# Shaping a nanobody against a Clostridium DUF2922 protein

The target is a DUF2922 domain-containing protein from Clostridium. Its site spans a helix, a strand and neighboring loops, mixing hydrophobic and charged side chains.

Target sequence: MEYTLAMNFLTESGLKTTLSVSGVKTSLTKDEVNALMDIVISKNIFETNSGDLVKKAGAQLTQRQVTKFDVA

Starting nanobody: EVQLVESGGGVVQPGGSLRLSCAASGSISHILMMAWYRQAPGKQRELVALILGDNLIRSADSVKGRFTISRVNAKDTVYLQMNSLRPEDTALYYCYMLDLSGRRLIEYWGQGTLVTVSS

This is the structural model for those sequences.
């Protein structure tokens, strides 16, 4: 199973922006997503043209499941 | 117990290259983030480069185009390729990993490896 985490933030100017993280191999809880988003803000390296990321504005976790068939 | 073991530091001339490596050992589950930090004498620790998941890479402006972070998930290993080194890159370089273990996000730090760039 593979997950994509979309994290929505507000910038200093109030613009909403999204970081989409791929390669997540397990589901994430609300608490884990919250903690990850706090860490992303504290790292302060994902800044945008509208300023630093300063506030959490939501998140979505998308699960992708692929079933492959080995057909002759 | 998890240990981060850095290697690859040393003394190099300006314009030279070094490759730092950091391997995690112990009970690692799913590392979501890997990064390199550095701290020069008399300065605060600063982020050098970071990889989140397998796709989001960010580097400090001072090292863009010269330093490249990469990860090898099969070995729980992160690398920092440092090219065109300058004296101002002299610092103690720390490995950082964020692991999701037992439904908890746990931050691990290495002890650091020294890089000295001098003529």
């Amino acid at each position: 199973m593979e997950y994509t985490l979309a994290m929505n933030f507000l910038t200093e100017s109030g613009l909403k922006t999204t970081l989409s993280v791929s390669g997540v191999k397990t589901s994430l809880t609300k608490d884990e997503v919250n903690a990850l988003m706090d860490i992303v803000i504290s790292k302060n390296i994902f800044e945008t043209n509208s300023g630093d990321l300063v506030k959490k504005a939501g998140a979505q976790l998308t699960q992708r499941q692929v079933t492959k068939f080995d057909v002759a | 117990e998890v240990q981060l073991v850095e290697s690859g530091g040393g003394v190099v001339q300006p314009g030279g290259s070094l490759r730092l490596s950091c391997a995690a050992s112990g009970s690692i589950s799913h590392i979501l983030m890997m990064a390199w930090y550095r701290q020069a004498p008399g300065k605060q620790r600063e982020l050098v480069a970071l990889i989140l998941g397998d796709n989001l890479i960010r580097s400090a402006d001072s090292v863009k185009g010269r330093f490249t972070i990469s990860r090898v998930n099969a070995k729980d290993t992160v690398y920092l390729q440092m090219n065109s080194l300058r004296p101002e890159d002299t610092a103690l370089y720390y490995c950082y990993m964020l692991d999701l273990s037992g439904r908890r996000l746990i931050e691990y730090w290495g002890q650091g490896t020294l890089v000295t760039v001098s003529s």

Every structure and binding effect described here is computed, not measured. Numbering is sequential along each chain and follows no antibody scheme. Residues belong to the binder unless marked as the target's, and CDR1 to CDR3 are its binding loops. Each trial is compared with the running best, initially the starting nanobody.

## 1. Leu105Thr

Leu105 in CDR3 rests against target Ala35 and Leu36. Does Leu105Thr weaken the interaction?

Result: No, the predicted interaction is essentially unaffected. Threonine meets target Ile39 instead, perhaps offsetting the lost helix contacts. The swap is not kept.

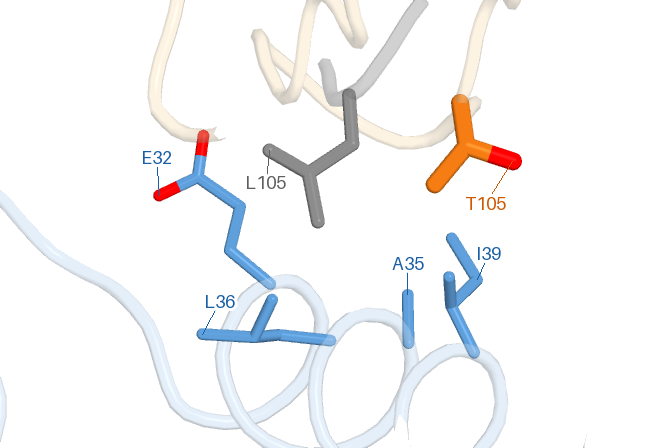
Leu105Thr near target Glu32, Ala35, Leu36 and Ile39, with the old side chain gray, the new orange and target residues blue. Throughout, dashed lines are the polar contacts of just the one model drawn; the discussion ignores those that don't recur across predictions.

## 2. Leu32Val and Leu52Asp

Leu32 in CDR1 has no steady partner; Leu52 in CDR2 lies against target Val21 and Phe46. Do Leu32Val and Leu52Asp weaken or strengthen the grip?

Result: They greatly weaken the predicted grip, leaving no reliable binding arrangement. Burying a charge among hydrophobic residues is a likely cost, though neither swap is tested alone.

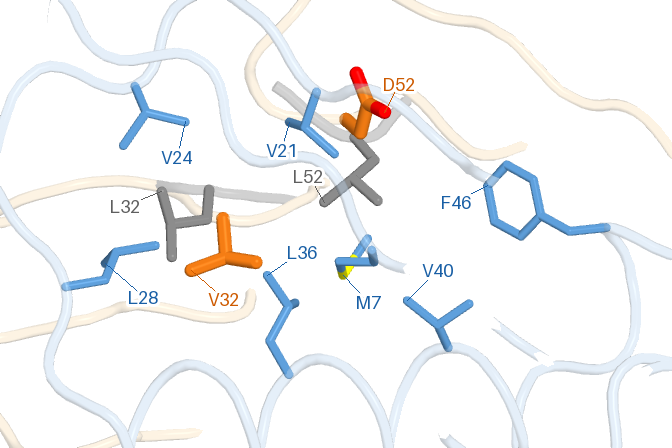
Leu52Asp and Leu32Val, overlaid on the earlier pose, near target Val21, Val24, Leu28 and Phe46.

## 3. Asn55Asp

Asn55 in CDR2 touches target Val21 and hydrogen-bonds to the target's Ser20 backbone and Ser22 backbone and side chain. Is the Asn55Asp variant a stronger binder?

Result: No, it is predicted to bind about as well and is set aside. Aspartate, lacking the amide donor, keeps only the side-chain bond. A new bond from Tyr96 to target Lys43 may compensate.

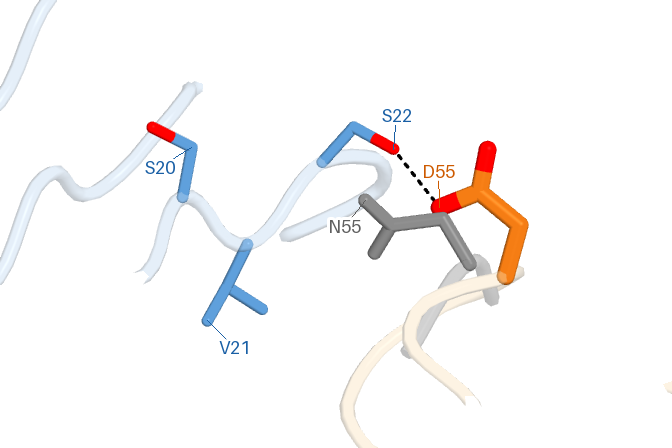
Asn55Asp beside target Ser20, Val21 and Ser22.

## 4. Leu52Ile and Arg104His

Leu52 contacts target Val21 and Phe46, while Arg104 in CDR3 grazes target Glu32. Do Leu52Ile and Arg104His weaken the interaction?

Result: Yes, the predicted interaction is far weaker, and the binder's placement becomes uncertain. Isoleucine branches nearer the backbone and may fit poorly, although His104 could contribute.

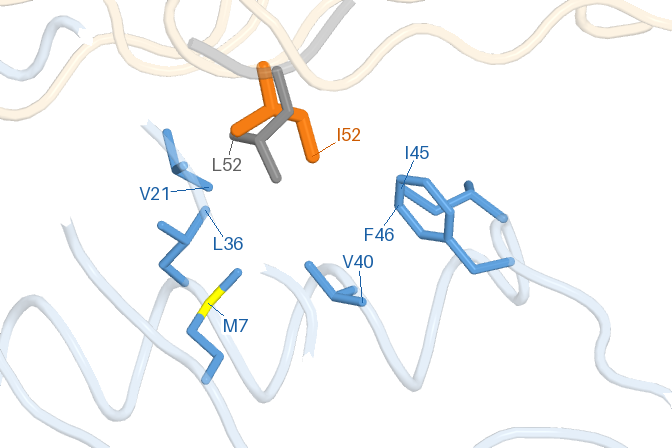
Leu52Ile among target Val21, Leu36, Val40 and Phe46.

## 5. Leu52Pro

Here only the leucine facing target Val21 and Phe46 changes. Does Leu52Pro weaken or strengthen the grip?

Result: It sharply weakens the modelled grip, and no dependable complex emerges. Proline probably sacrifices hydrophobic reach and may distort CDR2.

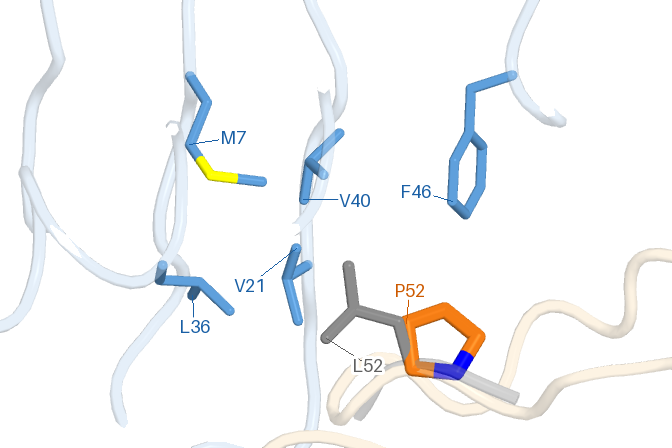
Leu52Pro, overlaid on the earlier pose, near target Val21, Leu36 and Phe46.

## 6. Leu52Val and Tyr96Arg

Leu52 meets the same hydrophobic pair, and Tyr96 in CDR3 leans on target Lys43. Is the variant with Leu52Val and Tyr96Arg a stronger binder?

Result: No, it is predicted to be far weaker, with no settled orientation. Valine may be too short, arginine may repel the lysine, or both.

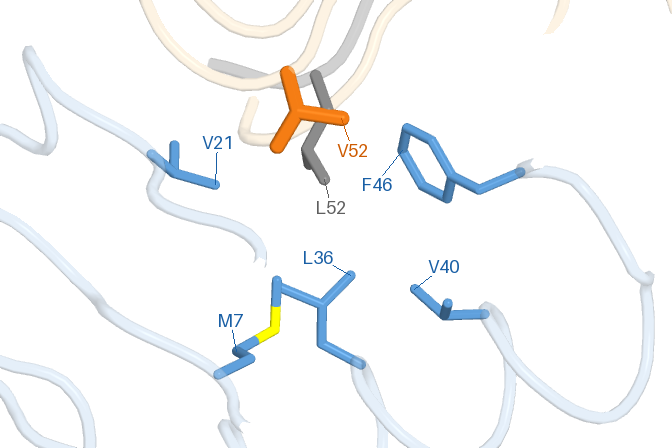
Leu52Val among target Val21, Leu36 and Phe46.

## 7. Asn55Ser and Leu98Phe

Asn55 bonds to target Ser20 and Ser22; Leu98 in CDR3 touches target Ile39. Do Asn55Ser and Leu98Phe weaken the interaction?

Result: Yes, predicted binding falls steeply, and the geometry is unresolved. Since position 55 tolerates losing bonds in trial 3, crowding by phenylalanine is a plausible but unproven cause.

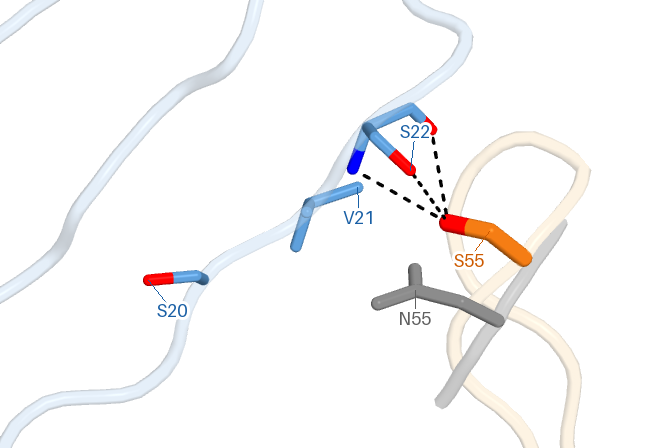
Asn55Ser beside target Ser20, Val21 and Ser22.

## 8. Asp54Glu

Asp54 in CDR2 holds target Ser22 through backbone and side-chain hydrogen bonds. Does Asp54Glu weaken or strengthen the grip?

Result: Neither, the predicted grip is essentially unchanged, so aspartate stays. The longer glutamate keeps the backbone bond and forms a salt bridge with target Lys25. Losing the side-chain bond and lying near target Glu2 may cancel that gain.

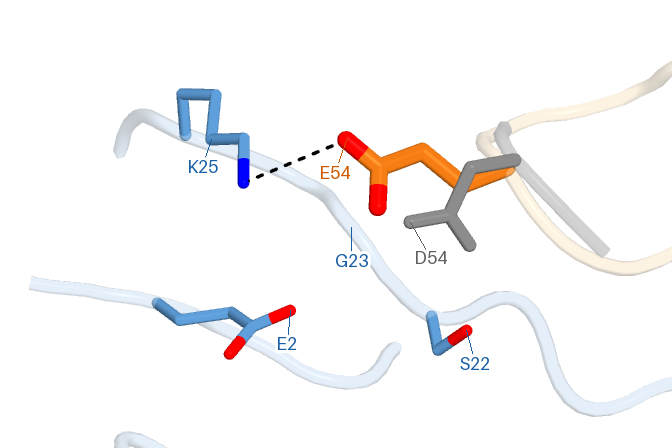
Asp54Glu with target Glu2, Ser22, Gly23 and Lys25.

## 9. Arg58Lys and Arg103Gly

Arg58 in CDR2 lies across target Ile45 and Phe46. Arg103 in CDR3 pairs with target Glu32 and bonds to the target's Ser27 backbone. Do Arg58Lys and Arg103Gly make a stronger binder?

Result: Yes, it is predicted to be stronger and becomes the running best. Lys58 keeps the packing and adds a salt bridge to target Glu47, Gly103 only brushes target Glu32, and Leu105 reaches target Ile39. Either the new charge pair or a freer CDR3 could explain the gain.

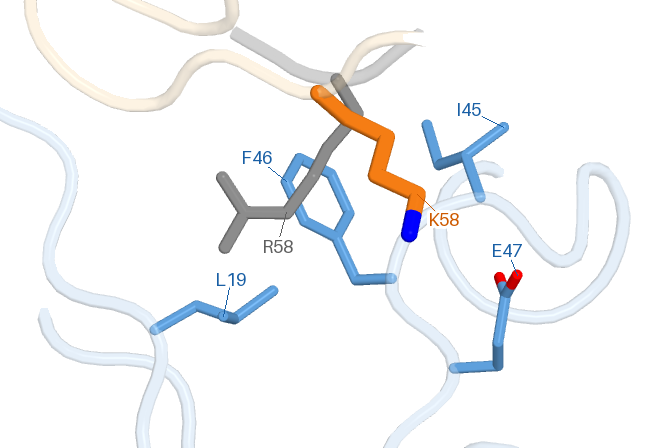
Arg58Lys near target Ile45, Phe46 and Glu47.

## 10. Lys58Trp and Leu100Tyr

Lys58 engages target Ile45, Phe46 and Glu47; Leu100 in CDR3 touches target Glu32. Do Lys58Trp and Leu100Tyr weaken the interaction?

Result: Yes, the computed interaction is much weaker, with no trustworthy placement. Tryptophan cannot form the salt bridge, and either aromatic side chain may be too bulky.

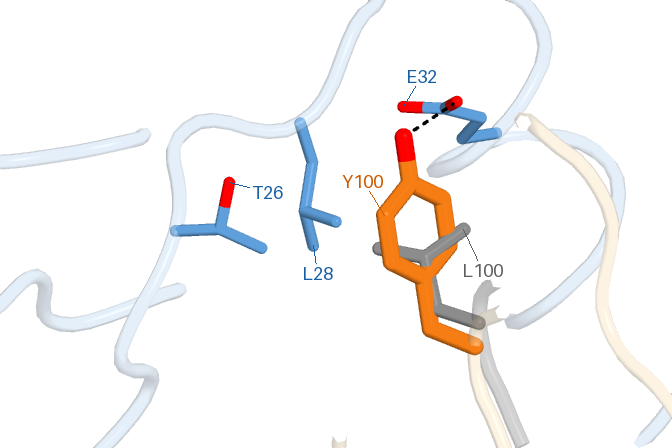
Leu100Tyr near target Thr26, Leu28 and Glu32.

## 11. Leu100Asn and Gly103Asn

Leu100 rests on target Glu32, which Gly103 skims. Do Leu100Asn and Gly103Asn weaken or strengthen the grip?

Result: Neither, the predicted grip is about the same, and both are dropped. Asn100 bonds to target Glu32 and touches target Lys25, while Asp54 loses a bond to target Ser22, suggesting an even trade.

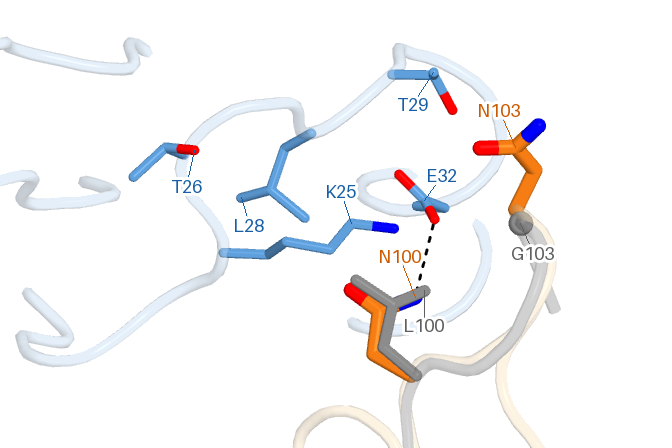
Leu100Asn and Gly103Asn near target Lys25, Thr29 and Glu32.

## 12. His30Gln

His30 in CDR1 sits against target Val24 and Lys25, bonding to the latter's backbone. Is the His30Gln variant a stronger binder?

Result: Yes, it is predicted to be stronger, and the swap is kept. Glutamine retains the backbone bond and adds a hydrogen bond to target Thr26. Its flexible amide probably suits this polar loop better.

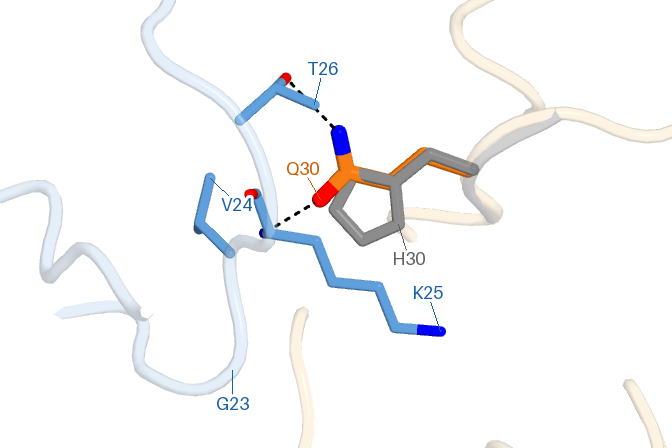
His30Gln beside target Val24, Lys25 and Thr26.

## 13. Ser101Pro

Ser101 in CDR3 makes no lasting target contact. Does Ser101Pro weaken the interaction?

Result: No, the predicted interaction tightens, giving a new running best. Proline hardly touches target Glu32, but Leu32 now meets target Val24 and Leu28, and Gln30 bonds to the target's Thr26 backbone. Leu100 and Leu105 each lose a contact. A stiffer CDR3 may seat CDR1 better.

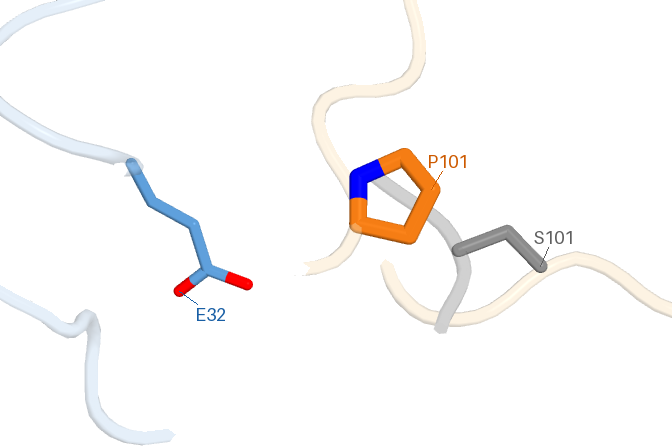
Ser101Pro near target Glu32.

## 14. Glu107Ser

Glu107 in CDR3 forms a salt bridge with target Lys43. Does Glu107Ser weaken or strengthen the grip?

Result: It greatly weakens the predicted grip. Serine finds no steady partner, Tyr96 leaves target Lys43, and Met33 leaves target Ile39. The charge pair appears to anchor the surrounding packing.

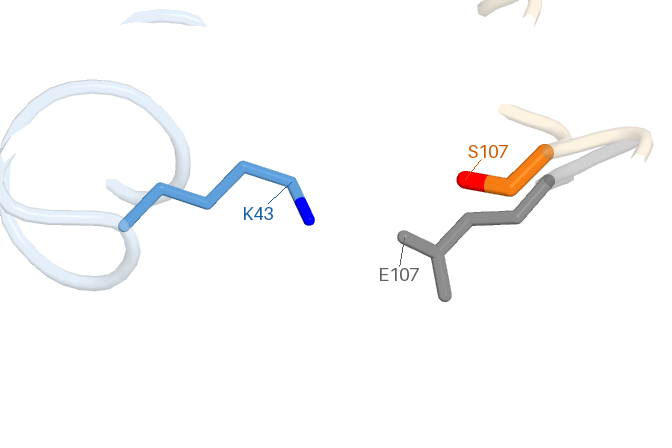
Glu107Ser with target Lys43.

## 15. Ile57Tyr and Pro101His

Ile57 in CDR2 grazes target Phe46, as Pro101 does target Glu32. Do Ile57Tyr and Pro101His make a stronger binder?

Result: No, it is predicted to be weaker. Tyr57 still makes only glancing contact, and His101 makes nothing steady. The CDR1 contacts gained with proline vanish, which suggests its removal matters, though tyrosine may share responsibility.

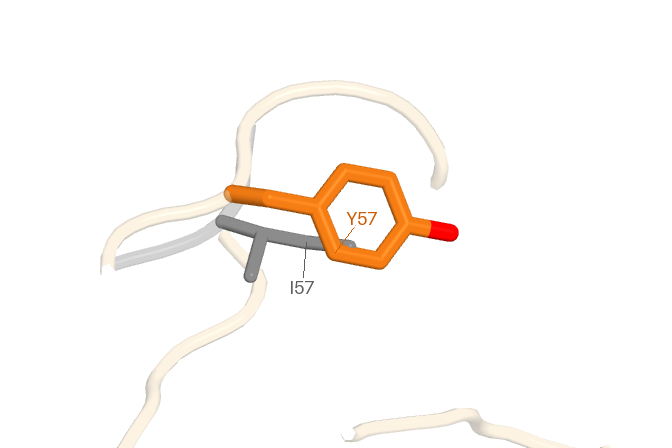
Ile57Tyr, with no target residue close enough to draw.

## 16. Gly53Trp

Gly53 in CDR2 lightly touches target Val21 and Ser22. Does Gly53Trp weaken the interaction?

Result: Yes, predicted binding drops severely, and no clear arrangement remains. There is probably no room for tryptophan, or the turn may need glycine's flexibility.

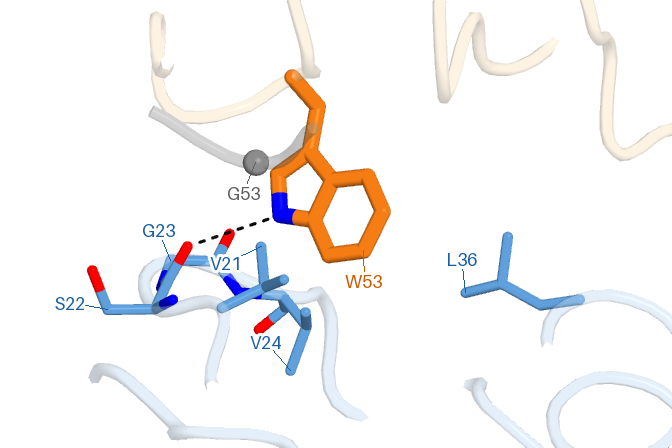
Gly53Trp near target Val21, Ser22, Gly23 and Val24.

## 17. Asp54Asn and Ile57Asn

Asp54 bonds to target Ser22 and touches target Gly23; Ile57 brushes target Phe46. Do Asp54Asn and Ile57Asn weaken or strengthen the grip?

Result: They weaken the predicted grip. Asn54 keeps both hydrogen bonds but leaves target Gly23, Asn57 has no steady contact, and Leu52 loses target Leu36. Either swap may unsettle CDR2.

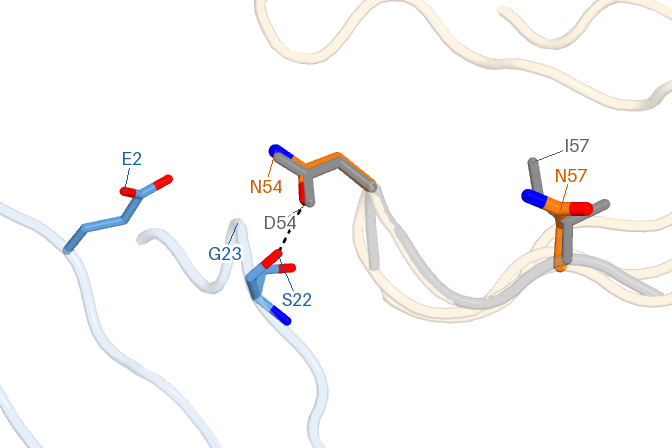
Asp54Asn and Ile57Asn with target Glu2, Ser22 and Gly23.

## What the target wants

The overall best carries His30Gln, Arg58Lys, Ser101Pro and Arg103Gly. It is predicted to bind far better than the start, with a confidently modelled interface.

Final sequence: EVQLVESGGGVVQPGGSLRLSCAASGSISQILMMAWYRQAPGKQRELVALILGDNLIKSADSVKGRFTISRVNAKDTVYLQMNSLRPEDTALYYCYMLDLPGGRLIEYWGQGTLVTVSS

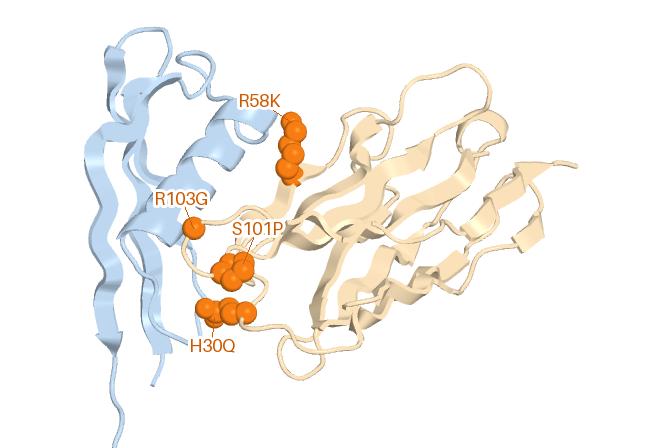
The final complex, with the target pale blue, the binder pale orange and changed side chains as orange spheres.

The predictions favor a hydrophobic center: Leu50, Leu52 and Leu56 cover the patch around target Val21 and Phe46, while Met33, Leu98, Leu100 and Leu105 line the helix. Every variant replacing Leu52 fares far worse, though only proline is tested alone. Beside it, they favor tiny Gly53 and hydrogen-bonding residues at 54 and 55, facing target Ser22.

Around that center, they favor an acidic side chain at 107 for target Lys43, glutamine at 30 for target Lys25 and Thr26, and proline at 101. Lys58 and Gly103 help as a pair, although the bridge to target Glu47 is absent from the final model.

Avoid replacing Leu52, adding bulk at 53 or removing the charge at 107. Aromatic residues at 57, 58, 98 and 100 also look risky, but that evidence comes only from paired swaps.